# Nanobody edits against a clostridial PrcB family protein

The target was a protease complex subunit PrcB family protein from Clostridia.

Target sequence: MKKAMIIALAAILLFPTACSKKEKVDFSSSIPSSNKKENSTVPSQEEEGKKISFETVDREQVPKTLMDRINILKKKRGFIYYKDDSSGYIYIAALMGERPTGGYVISVNNVEEYQDKIKVKVEERLPDKNQMVTMALTQPYTVVRIKSSKANIVVENQNGMKLEEIINDQ

Starting nanobody, numbered sequentially along the chain: EVQLQASGGGLVQPGGSLRLSCAASGITVDDYMMSWYRQAPGKQREVVATIFDDDFPLYQDSVEGRFTISRDMAKNTVYLQMNSLKPEDTAVYFCNARPDYGSKENYWGQGTQVTVSS

A model of the two together, with the target as the first chain:
């Protein structure tokens, strides 16, 4: 029953020709995320959006209906969601798409509720320049759950680039 | 010191083409998420194209199919090929480099004006 999951780390497969260096860098700060409280001076934060609580959902707690769709779709970049009527949660899966190695990470930084929508802000992170990664194709994703009555969901990364909803029913 | 030098803007008729260049120094462009942004007068700056360090490109919907982002590591330069230009593409275009890994580094180049006049 143990289902190994494709989550973050992976082996590198393919292209030994790339000697593109992965340089030093002092990543001594292997992400203590101490900078949570940045002042995003972007004025839109106070206009209509309100930050709401969200929970990151471990793979074993993802509803089966959603997990089945993730397994079909995770080579594509985008998002999908599942409303669980019995609990009142909306589960949102953000998919980074297929990457050539491990070391890529997608995570949710915050969720904002607007009058007509939910905006999920994700961060898409590259491998550390000094990190040794094994070559294998990976399909990074993250799942969060929220309580909200809004039906319109927008997902965008730290640069403002959207992840589009994947509507493929397969 | 990191410098991003954007060039290649100009005046062009609708349907024409331009290629923008962003020459970098102080960083290596294949180590960064590289983007082109644009800002029209009176509007907020918006991202139009991003290329990941593995050369995976993303495009704003309004430019997909018309614009192509690429990089040339021998010249440490990122390009934006803009085809089928429309008047609504008129803006100042900016190159951006963003490292990842919790860094707040965020490098911007000077803008280059693109004007598509009918």
């Amino acid at each position: 029953m143990k289902k190994a999951m494709i989550i973050a780390l992976a082996a590198i497969l393919l292209f030994p020709t790339a000697c593109s260096k992965k340089e030093k860098v002092d990543f001594s700060s292997s992400i203590p995320s101490s900078n949570k409280k940045e002042n995003s001076t972007v004025p839109s934060q106070e206009e209509e959006g309100k930050k709401i609580s969200f929970e990151t959902v471990d793979r074993e707690q993802v509803p089966k209906t959603l997990m089945d769709r993730i397994n079909i779709l995770k080579k594509k970049r985008g998002f999908i969601y599942y409303k669980d009527d019995s609990s009142g949660y909306i589960y949102i899966a953000a998919l980074m798409g297929e990457r050539p190695t491990g070391g890529y990470v997608i995570s949710v930084n915050n969720v904002e509720e607007y009058q007509d929508k939910i905006k999920v802000k994700v961060e898409e992170r590259l491998p550390d320049k000094n990190q040794m990664v094994t070559m294998a194709l990976t399909q990074p994703y993250t799942v969060v759950r929220i309580k909200s009555s809004k039906a319109n969901i927008v997902v965008e990364n730290q640069n403002g680039m959207k992840l589009e909803e994947i509507i493929n029913d397969q | 010191e990191v410098q991003l030098q954007a060039s290649g803007g100009g005046l062009v008729q609708p349907g024409g083409s331009l290629r923008l260049s962003c020459a970098a120094s102080g960083i290596t462009v294949d180590d960064y998420m590289m983007s082109w942004y644009r800002q029209a007068p009176g509007k907020q700056r918006e991202v139009v194209a991003t290329i990941f360090d593995d050369d995976f490109p993303l495009y704003q919907d309004s430019v997909e199919g018309r614009f192509t982002i690429s990089r040339d590591m021998a010249k440490n330069t990122v390009y934006l090929q803009m085809n089928s230009l429309k008047p609504e593409d008129t803006a100042v275009y900016f190159c951006n480099a963003r490292p990842d890994y919790g860094s707040k580094e965020n490098y911007w180049g000077q803008g280059t004006q693109v004007t598509v006049s009918s």

All structures and effects on binding were predicted computationally, and none was measured.

## CDR3 and the CDR2 aromatics

The first mutant changed serine 35 to threonine, aspartate 100 to phenylalanine and tyrosine 101 to lysine. In the starting design, the initial reference, Ser35 of CDR1 hydrogen-bonded to target Asn159. In CDR3, Asp100 grazed target Arg125 and Leu126, and Tyr101 rested on target Asp128. With these edits, predicted affinity fell. Thr35 kept the bond and Phe100 met target Leu126 and Pro127 in a shifted pose, but Lys101 scarcely reached target Asp128, a possible cause.

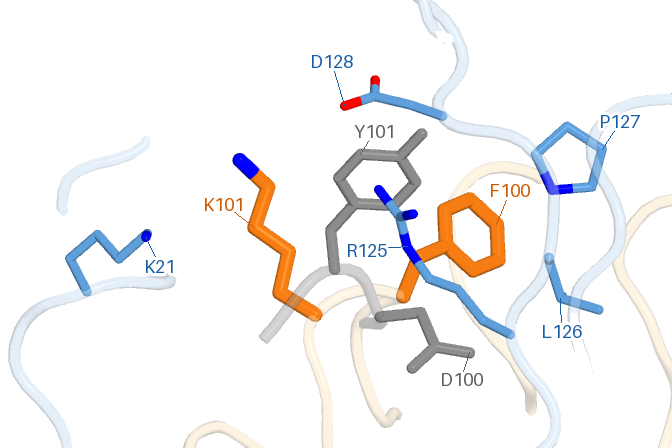
Aspartate 100 to phenylalanine and tyrosine 101 to lysine near target Leu126 and Asp128, with old side chains gray, new ones orange and target residues blue. Here and below, any dashes link polar atoms that lie close in one sampled model; the description keeps to bonds found in a majority of the models.

The second mutant changed phenylalanine 52 to histidine, phenylalanine 56 to glutamine and aspartate 100 to methionine. In CDR2, Phe52 had covered target Glu124 and Leu126, and Phe56 had lain against target Arg99. Predicted binding was greatly diminished. No reliable pose emerged, perhaps because both hydrophobic rings had become polar groups.

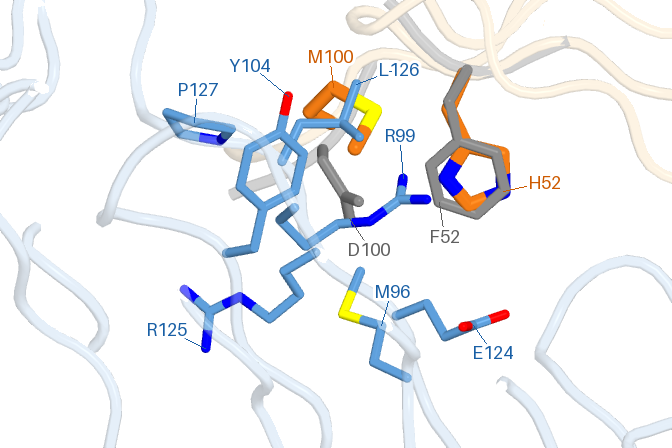
Phenylalanine 52 to histidine and aspartate 100 to methionine, overlaid on the reference pose near target Glu124 and Leu126.

Leucine 58 to glutamate, at a CDR2 site touching target Arg77 and Met161, came with aspartate 100 to glutamine and tyrosine 101 to tryptophan. These edits yielded a looser predicted binder. Glu58 formed a salt bridge with target Arg77, and Trp101 contacted target Arg125, Leu126 and Asp128. However, the pose moved, and losing the target Met161 contact and the hydrogen bond from binder Asp53 to target Tyr104 may have outweighed those gains.

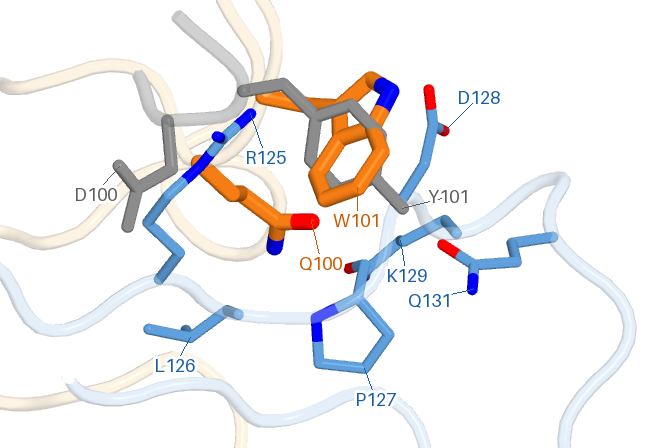
Aspartate 100 to glutamine and tyrosine 101 to tryptophan beside target Arg125 through Lys129.

The next mutant changed aspartate 30 to serine, threonine 50 to phenylalanine and lysine 104 to threonine. Only Thr50, in CDR2, had consistently reached the target, brushing its Asn159 and Met161. The computed effect on binding was a large reduction. The complex could not be placed confidently, possibly because the site lacked room for a phenyl ring.

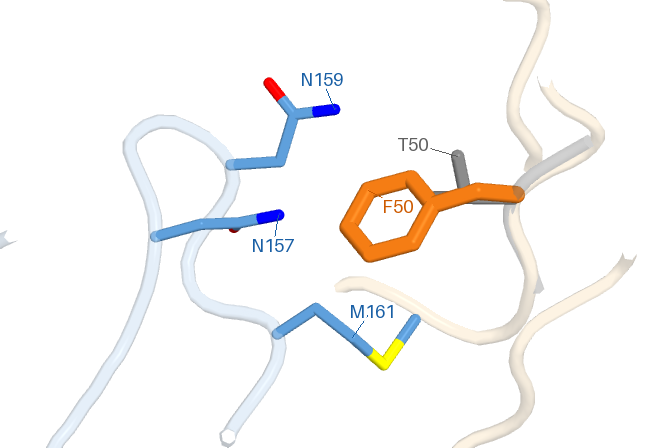
Threonine 50 to phenylalanine, overlaid on the reference pose near target Asn157, Asn159 and Met161.

Phenylalanine 56 to tryptophan and tyrosine 101 to tryptophan enlarged the rings resting on target Arg99 and Asp128, respectively. Modelled binding strength seemed far lower than for the reference. Without a dependable structure, contacts could not explain the drop.

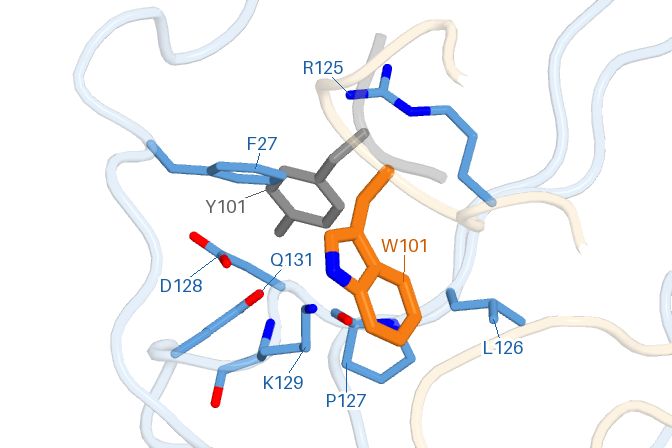
Tyrosine 101 to tryptophan, overlaid on the reference pose near target Arg125 through Lys129.

Phenylalanine 52 to leucine and tyrosine 101 to histidine shrank the side chains facing target Glu124, Leu126 and Asp128. Where these edits were made, predicted affinity declined. The pose shifted, leaving Leu52 only skimming target Arg99 and Leu126, and His101 target Arg125 and Asp128. Both probably filled their sites less well.

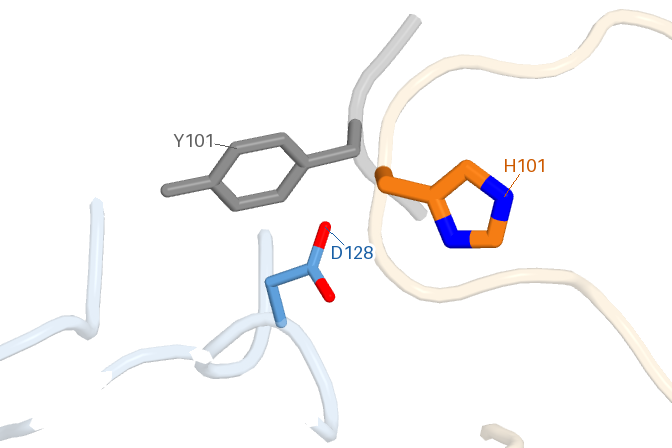
Tyrosine 101 to histidine beside target Asp128.

Phenylalanine 52 to serine and phenylalanine 56 to arginine removed the rings over target Glu124, Leu126 and Arg99. Expected binding was sharply diminished, with no credible pose. Lost packing and a positive charge near target Arg99 were plausible causes.

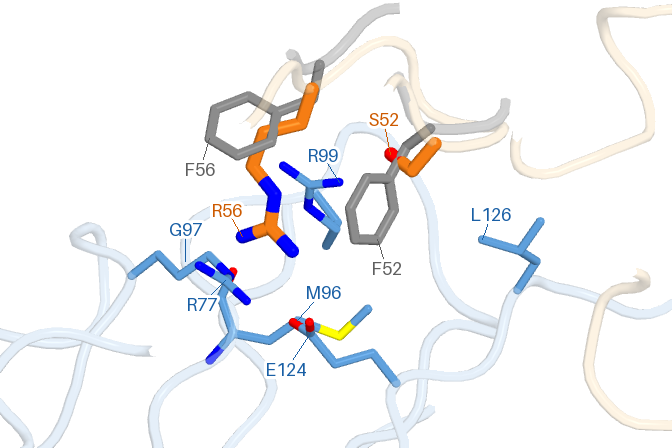
Phenylalanine 52 to serine and phenylalanine 56 to arginine, overlaid on the reference pose near target Arg77, Arg99 and Leu126.

Aspartate 30 to alanine, at a site without steady contact, accompanied phenylalanine 52 to tyrosine and tyrosine 101 to tryptophan, opposite target Leu126 and Asp128. The combination yielded a much looser predicted binder whose placement was uncertain. Trp101 had now appeared in three weaker mutants, which cast suspicion on it without isolating it.

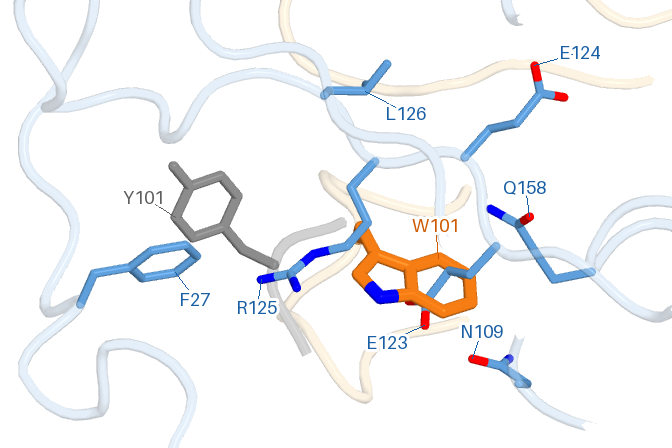
Tyrosine 101 to tryptophan, overlaid on the reference pose near target Glu123 through Leu126.

## CDR1 and the surface around target Leu126

Another mutant combined aspartate 31 to glutamate, phenylalanine 52 to leucine and arginine 98 to isoleucine. Asp31 had touched target Lys129, while Arg98 of CDR3 had contacted target Gln158 and hydrogen-bonded to target Asn159. The predicted effect was a large reduction in binding, and no pose was trustworthy. Isoleucine lacks side-chain hydrogen-bond donors, which may have compounded the loss of the ring.

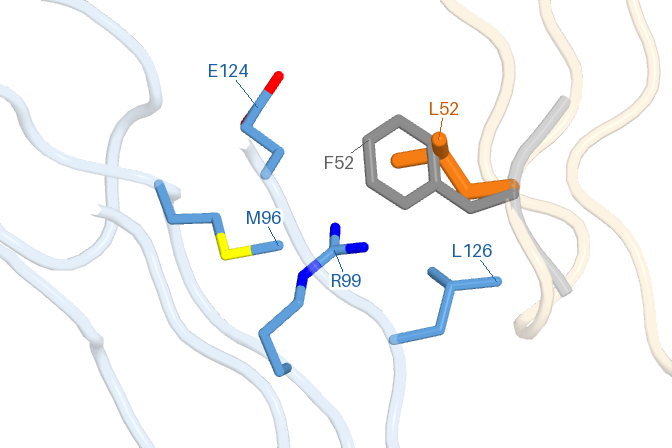
Phenylalanine 52 to leucine, overlaid on the reference pose near target Glu124 and Leu126.

Tyrosine 32 to leucine, methionine 33 to arginine and aspartate 100 to glutamate all bordered target Leu126, which Met33 had pressed against and the others had grazed. Computed binding strength seemed far below that of the reference. The geometry was unresolved, but a charged arginine may have suited this hydrophobic neighbour poorly.

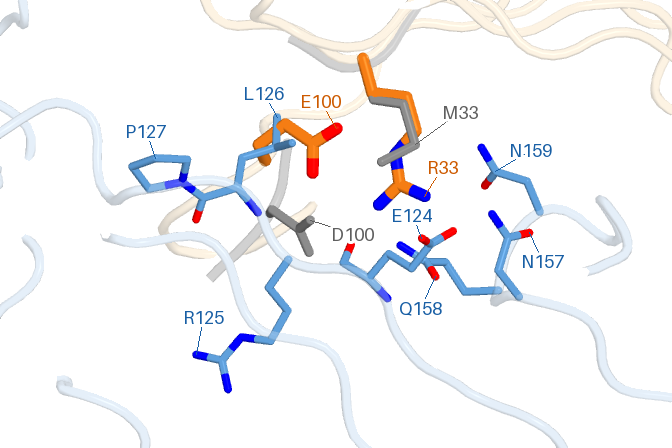
Methionine 33 to arginine and aspartate 100 to glutamate, overlaid on the reference pose near target Leu126 and Asn159.

Phenylalanine 52 to arginine was paired with aspartate 53 to serine. Both original residues had contacted target Leu126, and Asp53 had bonded to target Tyr104. With these edits, predicted affinity dropped steeply. No convincing pose formed, suggesting that a positive charge near target Glu124 could not make up for what was removed.

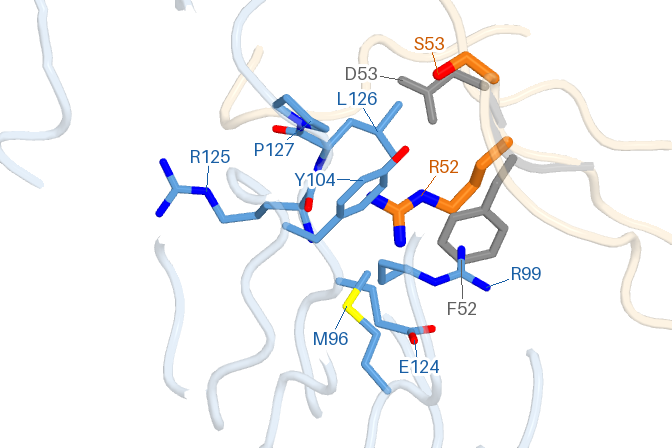
Phenylalanine 52 to arginine and aspartate 53 to serine, overlaid on the reference pose near target Tyr104, Glu124 and Leu126.

Phenylalanine 52 to tryptophan and aspartate 100 to glutamine altered the ring over target Glu124 and Leu126 and the light contact with target Arg125 and Leu126. Predicted binding was enhanced, and this mutant became the reference. In an adjusted pose, Trp52 kept the old contacts and added target Met96, Arg99 and Tyr104, while Gln100 settled against target Leu126. The broad indole probably covered this patch better, although either edit could have contributed.

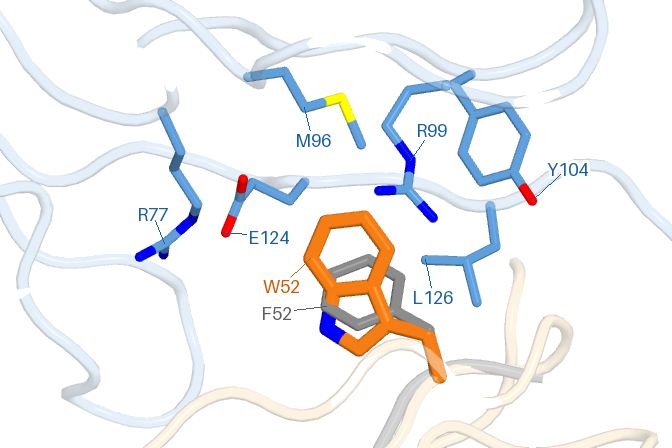
Phenylalanine 52 to tryptophan among target Met96, Arg99, Tyr104, Glu124 and Leu126.

## The surfaces around target Arg77, Arg99 and Asn159

On the new reference, phenylalanine 56 to tryptophan changed the ring against target Arg99, and serine 103 to proline changed a CDR3 site lacking steady contact. The pair yielded a predicted binder about equivalent to the reference and was not retained. Trp56 reached target Met96, Arg99 and Leu126, but binder Trp52 left the first two. Binder Tyr101 gained a hydrogen bond to the target Leu126 backbone, while binder Tyr37 lost one to target Asn159. Gains and losses apparently cancelled.

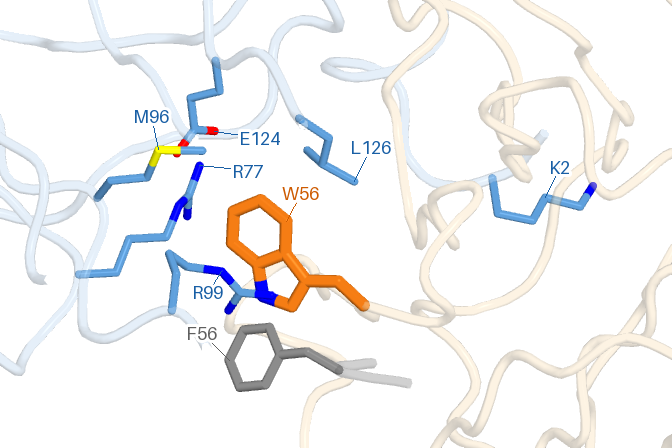
Phenylalanine 56 to tryptophan near target Met96, Arg99 and Leu126.

Serine 35 to asparagine and leucine 58 to tyrosine enlarged the residue bonded to target Asn159 and the one touching target Arg77 and Met161. Against the reference, the modelled effect was a reduction in binding. Those contacts persisted, and Tyr58 added a hydrogen bond to target Arg99. The extra bulk may have displaced the binder, whose Tyr37 and Asp53 lost their bonds to target Asn159 and Tyr104.

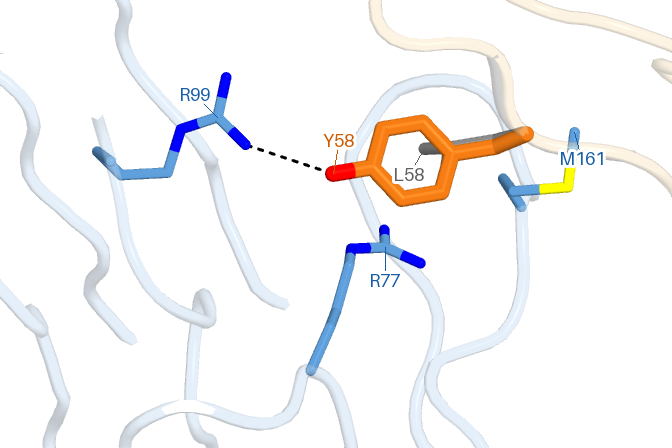
Leucine 58 to tyrosine beside target Arg77, Arg99 and Met161.

Methionine 33 to serine, aspartate 53 to glutamate and phenylalanine 56 to tryptophan were made together. Met33 and Asp53 had flanked target Leu126, Asp53 had bonded to target Tyr104, and Phe56 had rested on target Arg99. Predicted binding strength seemed higher than for the reference, and all three edits were carried forward. Trp56 spanned target Arg77, Met96 and Arg99. Ser33 and Glu53 made little contact, but binder Asp54 took over the interactions with target Tyr104 and Leu126. Binder Tyr37 lost a bond to target Asn159, and binder Trp52 left target Arg99. Since earlier Trp56 mutants had brought no gain, the benefit may have depended on the edits jointly reseating CDR2.

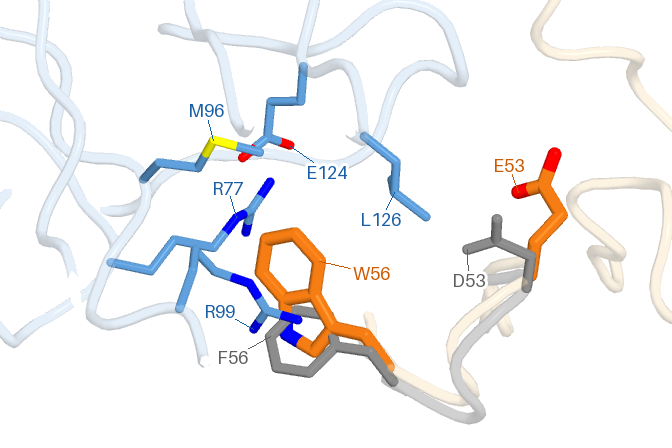
Aspartate 53 to glutamate and phenylalanine 56 to tryptophan near target Arg77, Met96, Arg99 and Leu126.

Glutamate 53 to serine and leucine 58 to phenylalanine replaced a residue grazing target Leu126 and one seated on target Arg77 and Met161. Where these edits were made, expected affinity fell. Both positions kept their contacts, but binder Trp56 parted from target Met96, possibly because the bulkier Phe58 nudged the pose.

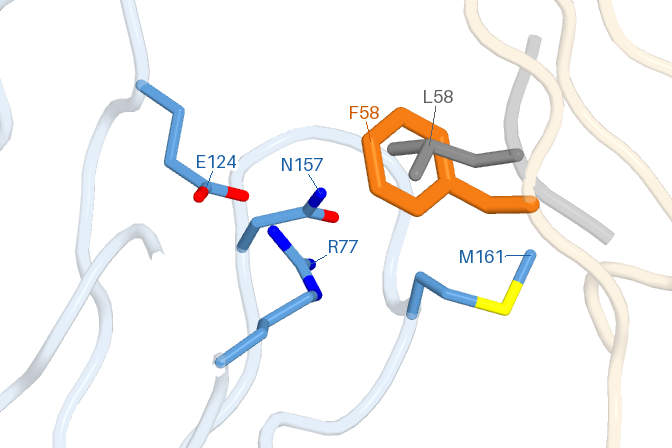
Leucine 58 to phenylalanine beside target Arg77 and Met161.

Serine 35 to histidine came with aspartate 54 to glutamate. In this reference, Ser35 only brushed target Asn159, while Asp54 held a salt bridge to target Arg99 and engaged target Tyr104 and Leu126. Predicted binding was diminished. Glu54 preserved those interactions and His35 leaned on target Asn159, but binder Arg98 lost target Gln158 as the pose moved. The contacts did not clearly explain the result.

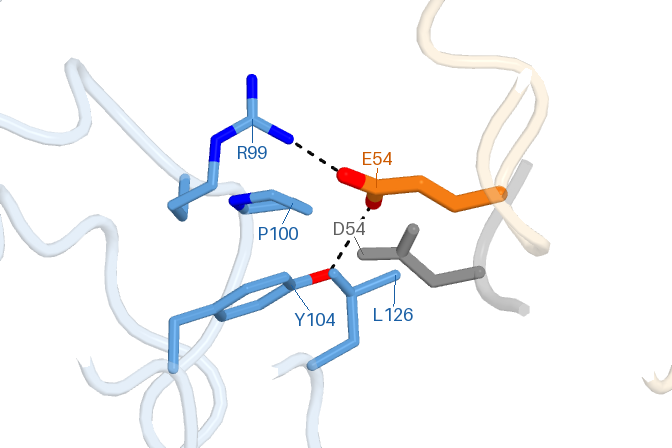
Aspartate 54 to glutamate among target Arg99, Pro100, Tyr104 and Leu126.

## The whole interface

The best design carried methionine 33 to serine, phenylalanine 52 to tryptophan, aspartate 53 to glutamate, phenylalanine 56 to tryptophan and aspartate 100 to glutamine. Its predicted binding was far better than at the start, and its interface was modelled confidently.

Final sequence: EVQLQASGGGLVQPGGSLRLSCAASGITVDDYSMSWYRQAPGKQREVVATIWEDDWPLYQDSVEGRFTISRDMAKNTVYLQMNSLKPEDTAVYFCNARPQYGSKENYWGQGTQVTVSS

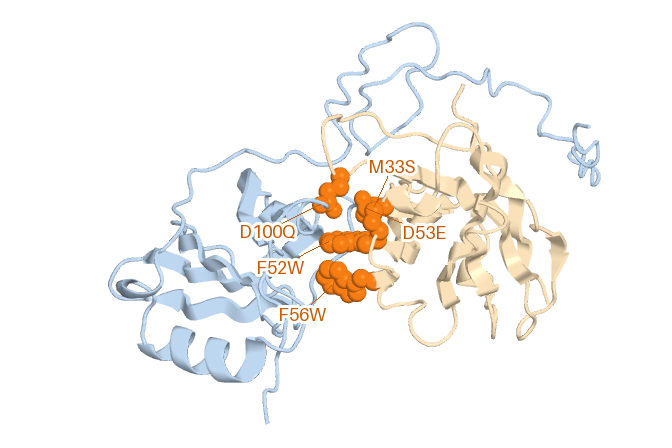
The final complex, with the target pale blue, the binder pale orange and side chains that differ from the start as orange spheres.

The predictions favored large aromatics in CDR2, with Trp52 on target Glu124 and Leu126 and Trp56 across target Arg77, Met96 and Arg99. Beside them, they favored a short acid, Asp54, linking target Arg99 and Tyr104, and an aliphatic Leu58 on target Arg77 and Met161. In CDR3, neutral Gln100 bonded to the target Leu126 backbone, Tyr101 covered target Asp128, and Arg98 met target Gln158. Binder Asp31 formed a salt bridge with target Lys129. In the framework, Val47 lay on target Gly160 and Met161, and the final model did show Tyr37 bonded to the target Asn159 backbone.

The predictions disfavored mutants with smaller or more polar replacements for binder Phe52, larger residues at binder position 35, or any tested replacement of binder Leu58 or Tyr101. Because edits always came in groups, these preferences remained inferences. Overall, the predictions favored broad coverage around target Arg99 and Leu126 over an extra polar bond gained at the expense of existing contacts.